User: What surface does this nanobody cover on its target, a tetratricopeptide repeat-containing protein from an unclassified Luteibacter?

Target sequence: MSTEPFVIDALRAISHDTIALVRLFEAGNYEDAAHCARRIVTLAHDARLMRVWSAAIVVQTTLARDDRAMPHPVDAGVVGLVEEVERASAALDSDSPGDDGPSPLHRESDLHITSF

Starting nanobody: QVQLQESGGGLVAAGGSLRLSCAASGNIFFLVEMGWYRQAPGKERELVASIDPDGIPNYADSVKGRFTISRDNAKNTVYLAMASLKPEDTAVYYCAAATLRGRYYRNGGADGMEYWGQGTQVTVSS

In silico complex, binder last:
């Protein structure tokens, strides 16, 4: 029932990279956004955050397309990734998800959130 | 949900200093921008200062050089150091925050900030 420190550190890094990805995507810098997506794929896989991992792969695949013509700056794949990272992060910051299952724990006092 | 709690307001003489604090709690991982707004009686709420995820501040022209915004990530707290206060700075000061979704998907409230504190009064006497 205790959250592994590795998962907490991974979610922090993923959150940082997700914020960077969205900002780069909004600026039209798809190459650097793809680098962020690749890092998120690795971090999520290693931390067993499989919903985040799956959503990050969708973003990575979407950003790899070279024939993309996008009339709007927000892609459904990017929205999906943000939603999954938010859901995983909420399990760490809230006592609402229920403590019955093996979920990330509330050891916020040991967590340094140094970037937003 | 994110909750914002301001403190540090009060009465101060012109030329004096105050430091406002805003502590954030809840689902804070995706707070991408935090800042301070103020509203004087009969006026619209206006941005005073904000700070982005990289720590880059933005200031209203009327406060540049007098106010400094900063953040303490270990405490999830944003500060507004106010110096050289003028009677024109008298207002209720509100802490505000935007999440990633509110900022970039425009689901947030006015000005893109979706969470607001209850406000703290700053009064600068002549």
């Amino acid at each position: 029932m205790s959250t592994e420190p590795f998962v907490i550190d991974a979610l922090r890094a993923i959150s940082h990279d997700t914020i960077a990805l969205v900002r780069l995507f909004e600026a039209g810098n798809y190459e650097d956004a793809a680098h962020c997506a690749r890092r998120i794929v690795t971090l999520a896989h290693d931390a067993r955050l499989m919903r985040v991992w799956s959503a990050a792969i969708v973003v990575q695949t979407t950003l790899a397309r070279d024939d993309r013509a996008m009339p709007h700056p927000v892609d459904a794949g990017v929205v999906g990734l943000v939603e999954e990272v938010e859901r995983a992060s909420a399990a760490l910051d809230s006592d609402s998800p229920g403590d019955d299952g093996p979920s990330p724990l509330h050891r916020e006092s040991d967590l340094h959130i140094t970037s937003f | 949900q994110v909750q914002l709690q301001e403190s540090g307001g009060g009465l101060v003489a012109a030329g004096g200093s105050l430091r406002l604090s805003c502590a954030a709690s809840g689902n804070i991982f995706f707070l991408v921008e935090m800042g301070w707004y103020r509203q004087a009686p009969g006026k619209e709420r206006e941005l005073v200062a904000s700070i982005d995820p990289d720590g880059i501040p933005n200031y209203a022209d009327s406060v540049k050089g007098r106010f400094t915004i900063s953040r303490d990530n270990a405490k999830n707290t944003v500060y507004l150091a106010m110096a050289s206060l003028k009677p024109e700075d008298t207002a209720v000061y509100y802490c505000a925050a935007a999440t990633l979704r509110g900022r970039y998907y425009r689901n947030g409230g006015a000005d893109g900030m979706e969470y607001w504190g209850q406000g703290t009064q700053v009064t600068v006497s002549s």

Advisor: It covers a mostly helical face, where exposed hydrophobic side chains lie among charged ones. Every structure and binding outcome here comes from computation rather than experiment. Numbering is sequential along each chain and follows no antibody scheme.

User: Do F29L, F30L and P53D make this nanobody a better binder?

Advisor: Yes, a far better one by prediction, and it becomes the template, the design that further edits build on. In CDR1, L29 keeps target S89 and trades D93 for L11, while L30 keeps target S15, I19, V85 and E86 but releases T18 and V82. In CDR2, D53 still meets target I19 and bridges to R23, as binder D52 loses that bridge. Smaller hydrophobic side chains may fit these helices better, though no edit is isolated.

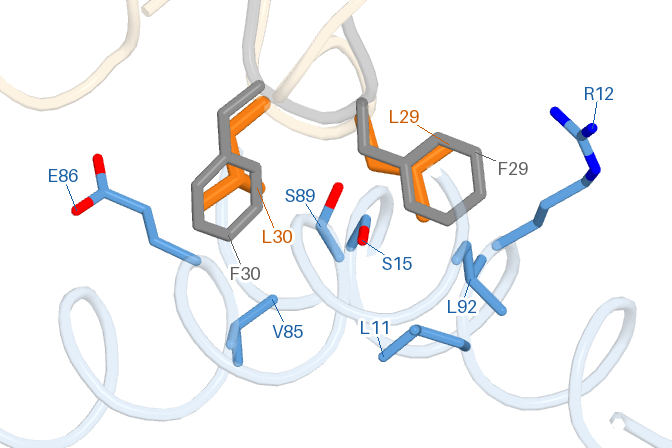
F30L and F29L near target L11, S15, V85 and S89, with old side chains gray, new ones orange and target residues blue. Each close-up shows one of several predicted models, with close polar atoms joined by dashes; the text goes by what most predictions agree on, which may be fewer bonds.

User: Does the D53K, L100R and Y105F variant represent an improvement?

Advisor: No, a large predicted regression, so the template stays. The variant cannot be placed reliably, leaving its contacts unknown. Plausibly, lysine is repelled by target R23, and arginine suits the patch around target I19, V22 and V82 less well than leucine.

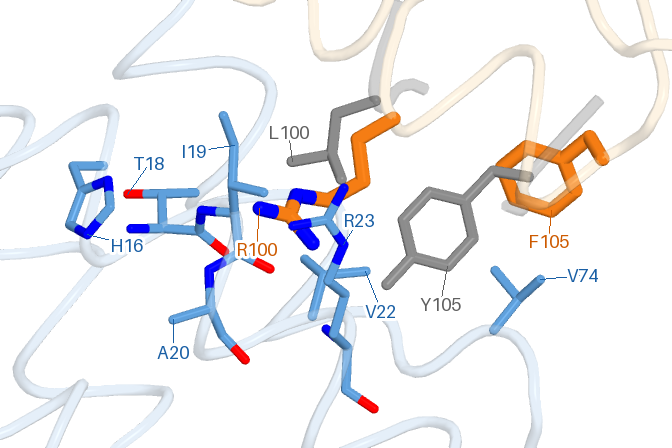
L100R and Y105F laid onto the template's pose, near target I19, V22, R23 and V74.

User: Consider G26E, N27R and L30Y. Do they raise, lower or preserve binding?

Advisor: They lower predicted binding sharply and are dropped. Binder E26 finds no steady partner, R27 loses the asparagine's hydrogen bonds to target S89 and the E86 backbone, and Y30 retains only target S15. The pose shifts too, and binder L29 leaves target L11.

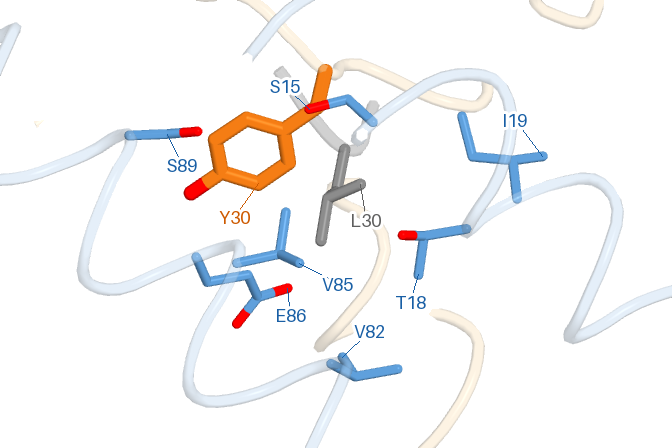
L30Y among target S15, I19, V85 and E86.

User: What do L30I, L31T and Y105V do to the strength of the complex?

Advisor: They are predicted to weaken it greatly and are discarded. In the template, L30 lies between target helices, L31 grazes target I19, and Y105 rests on target V22, V74 and V79. No dependable arrangement emerges for the variant, so contacts cannot explain the loss.

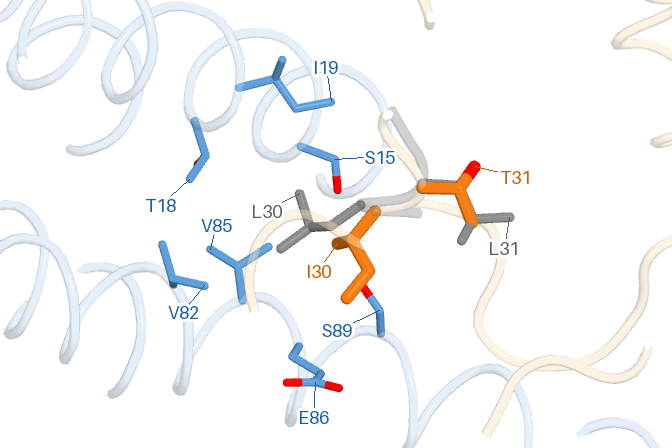
L30I and L31T near target S15, I19 and V85.

User: Characterise the binding outcome of D54E, Y104V and Y105R.

Advisor: Predicted binding improves, making this the template. Binder E54 lies against target R23, which the aspartate only brushes. In CDR3, V104 keeps target V22 and exchanges R23 and E26 for V79 and V82, while R105 trades hydrophobic packing for a salt bridge with target E83. The pose shifts, pairing binder R103 with target E26 but also bringing it near the like-charged R23. Matching valine to valines and arginines to glutamates may explain the gain.

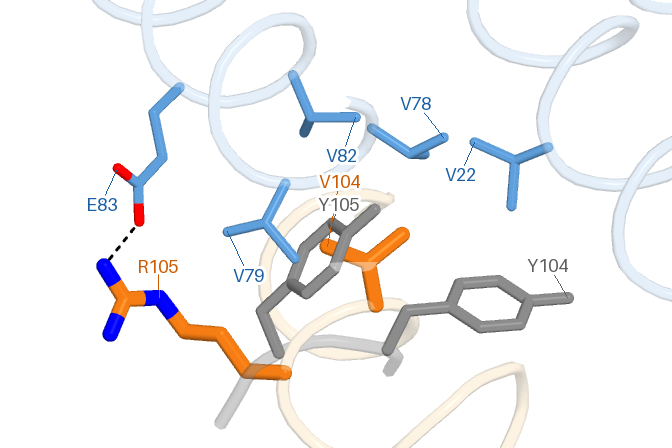
Y104V and Y105R near target V22, V79, V82 and E83, with the old binder laid onto the new pose.

User: Do V32S and R105K make it a better binder?

Advisor: No, a worse one by prediction, so neither is kept. Binder K105 preserves the bridge to target E83, whereas S32 loses the valine's contact with target I19. That loss seems the likelier cause, although binder D53 regains contact with the same isoleucine.

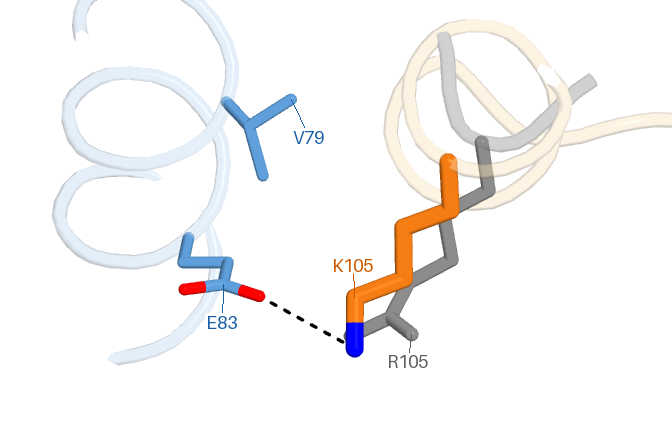
R105K beside target V79 and E83.

User: Does the V32I and R101L variant represent an improvement?

Advisor: Yes, a predicted improvement, and both edits enter the template. Binder I32 stays on target I19. L101 gives up the arginine's salt bridge to target E86 but still lies against E83 and E86 and adds V82. Binder N27 also gains a hydrogen bond to target E86. Added hydrophobic packing and that bond may outweigh the lost bridge.

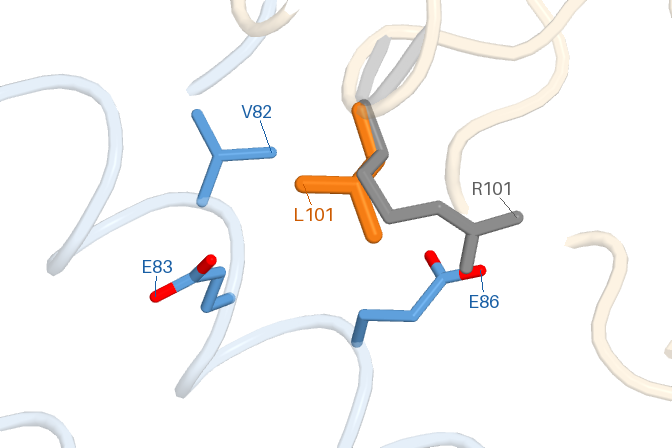
R101L beside target V82, E83 and E86.

User: Consider L30S and E54R. Do they raise, lower or preserve binding?

Advisor: They lower computed binding, and the template stands. Binder S30 merely skims target E86, abandoning the leucine's contacts with S15, I19 and V85. R54 puts a positive charge beside target R23 in place of a salt bridge. Either could be costly.

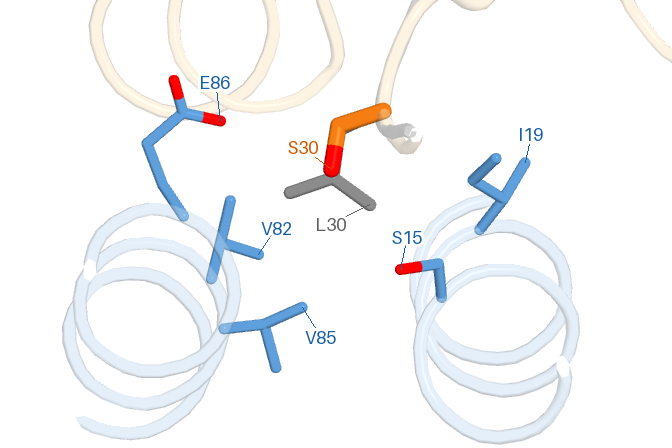
L30S among target S15, I19, V85 and E86.

User: What do N27S, E54D and V104A do to the strength of the complex?

Advisor: They greatly weaken the modelled complex and are set aside. Binder S27 still hydrogen bonds to target E86, though no longer to its backbone, and D54 still bridges to target R23. A104 hardly reaches target V79 and V82, whereas valine covers both plus V22 and V74. Uncovering that cluster is a plausible cause.

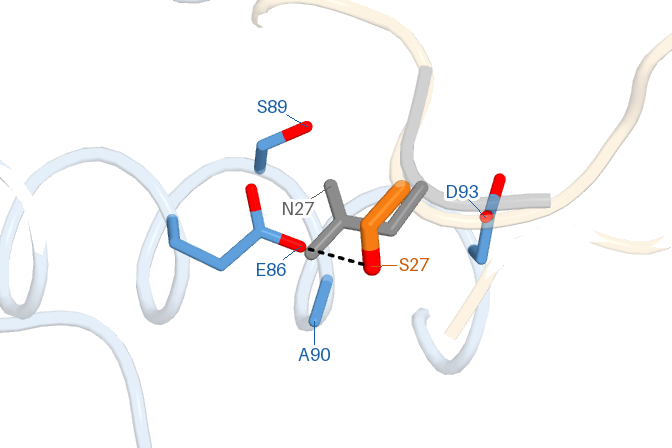
N27S near target E86, S89, A90 and D93.

User: Characterise the binding outcome of L30N, L101P and R103I.

Advisor: Predicted binding is severely impaired, so the template remains. The variant's placement is too uncertain to read contacts from. The edits remove two packing leucines and the arginine paired with target E26, and proline may also distort CDR3.

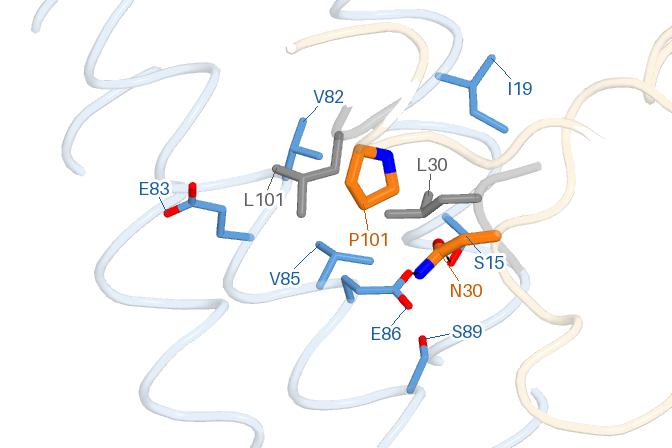
L30N and L101P near target I19, V82, V85 and E86.

User: Do L30M and L100N make it a better binder?

Advisor: No, it is predicted to be far worse, and both are dropped. Binder M30 keeps target S15 and V85 but loses I19 and E86. N100 hydrogen bonds to the backbone of target T18 and still meets I19, V22 and V82. Burying a polar amide there may cost more than the bond returns.

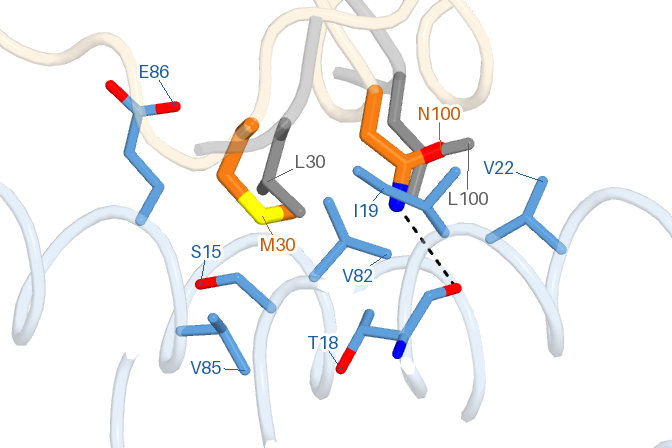
L30M and L100N near target S15, T18, I19, V22 and V85.

User: Does the L29V, L30F and D53E variant represent an improvement?

Advisor: No, a large computed regression, leaving the template unchanged. Binder F30 adds target T18 and V82, and E53 adds target I19 while keeping the R23 bridge. However, V29 no longer reaches target L11, and binder N27 loses its hydrogen bonds to target E86. The extra packing apparently cannot offset a disturbed CDR1.

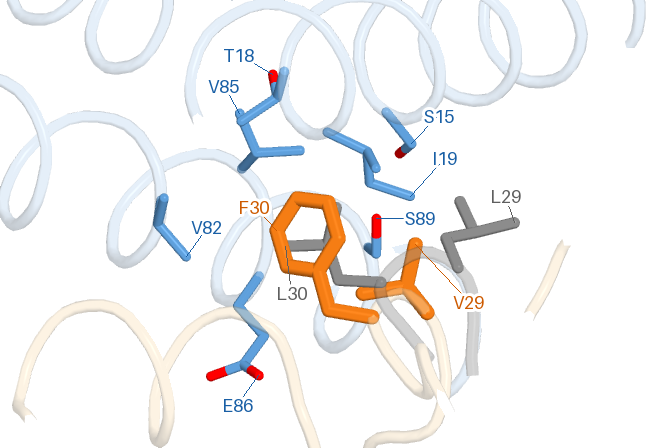
L30F and L29V near target T18, V82, E86 and S89.

User: Consider L29F, R103T and R105T. Do they raise, lower or preserve binding?

Advisor: They lower predicted binding steeply and are not kept. Binder F29 extends its contacts to target R12, S15 and L92, but the threonines lose the salt bridges to target E26 and E83. This suggests that those charge pairs matter, although the ring could also be at fault.

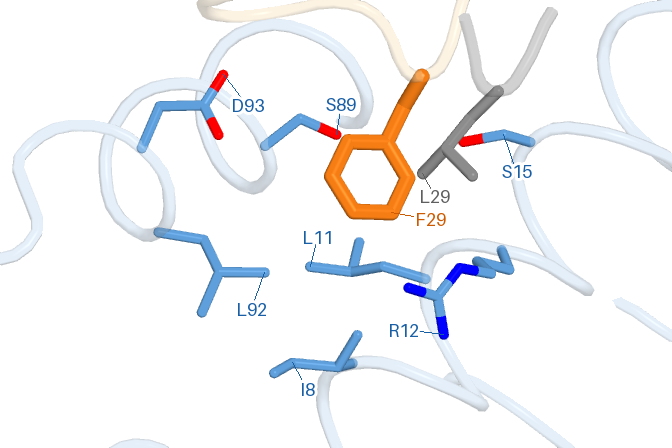
L29F among target L11, R12, S15, S89 and L92.

User: What do G26R and R105N do to the strength of the complex?

Advisor: They are expected to weaken it, so the template holds. Binder R26 gains a salt bridge to target E86 and lies against D93, but binder N27 loses its hydrogen bonds to that glutamate. N105 also forfeits the bridge to target E83. The new pairing seems insufficient compensation.

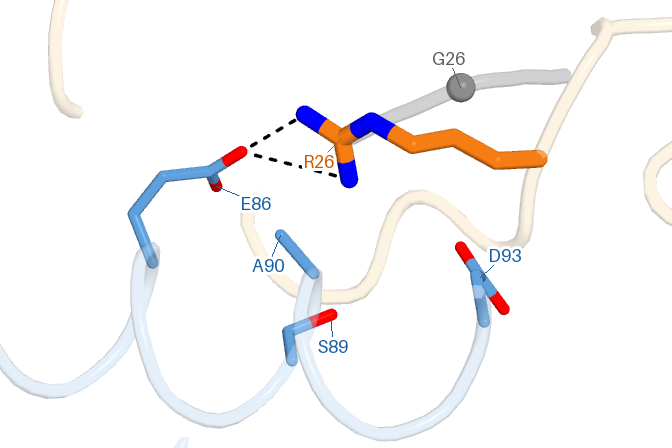
G26R near target E86 and D93, with the old binder laid onto the new pose.

User: Characterise the binding outcome of N107G and G109N.

Advisor: Predicted binding is essentially unchanged, and the template is retained. Binder N107 only brushes target V74, and neither G109 nor either replacement makes steady contact, which probably explains the indifference.

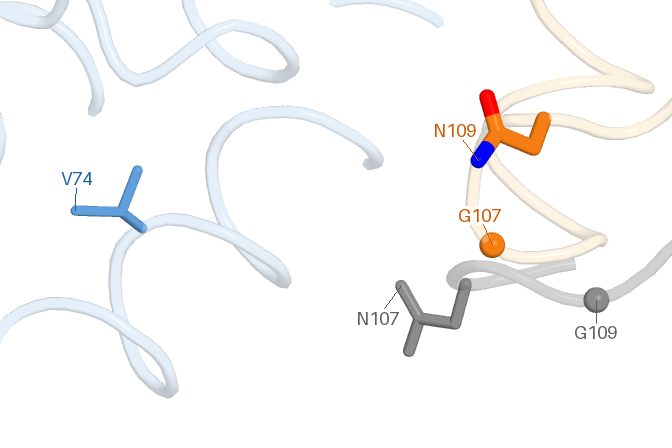
N107G and G109N, shown with target V74.

User: Which design is best overall, and what does this target want from a binder?

Advisor: The best carries F29L, F30L, V32I, P53D, D54E, R101L, Y104V and Y105R. It is predicted to bind far better than the start, with a confidently modelled interface.

Final design: QVQLQESGGGLVAAGGSLRLSCAASGNILLLIEMGWYRQAPGKERELVASIDDEGIPNYADSVKGRFTISRDNAKNTVYLAMASLKPEDTAVYYCAAATLLGRVRRNGGADGMEYWGQGTQVTVSS

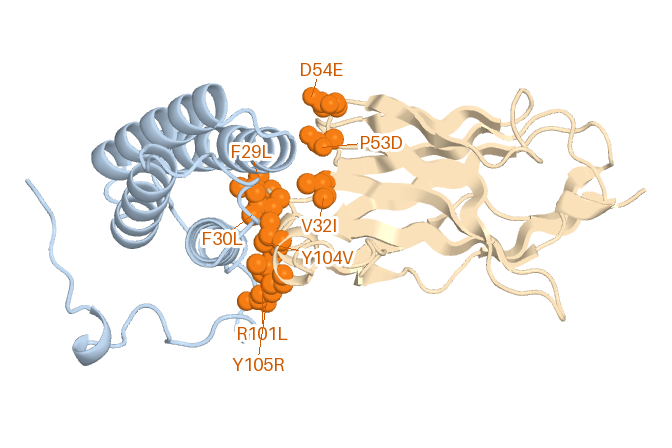
The final complex, with the target pale blue, the binder pale orange and side chains that differ from the start as orange spheres.

The predictions favor an aliphatic centre. Binder L30, I32 and L100 surround target I19, L101 meets target V82, V104 covers target V22, V74, V79 and V82, and L29 reaches target L11.

Around that centre, they favor complementary polar groups: acidic side chains at binder 53 and 54 for target R23, arginines at binder 103 and 105 for target E26 and E83, and binder N27 hydrogen bonding to target E86.

They argue against polar or undersized side chains in the centre, positive charges at binder 53 or 54, and CDR1 changes that disrupt N27's hydrogen bonds. Every trial replacing binder L30 fares worse, even with another hydrophobic residue. Because the edits always come in groups, each preference at a single position remains an inference.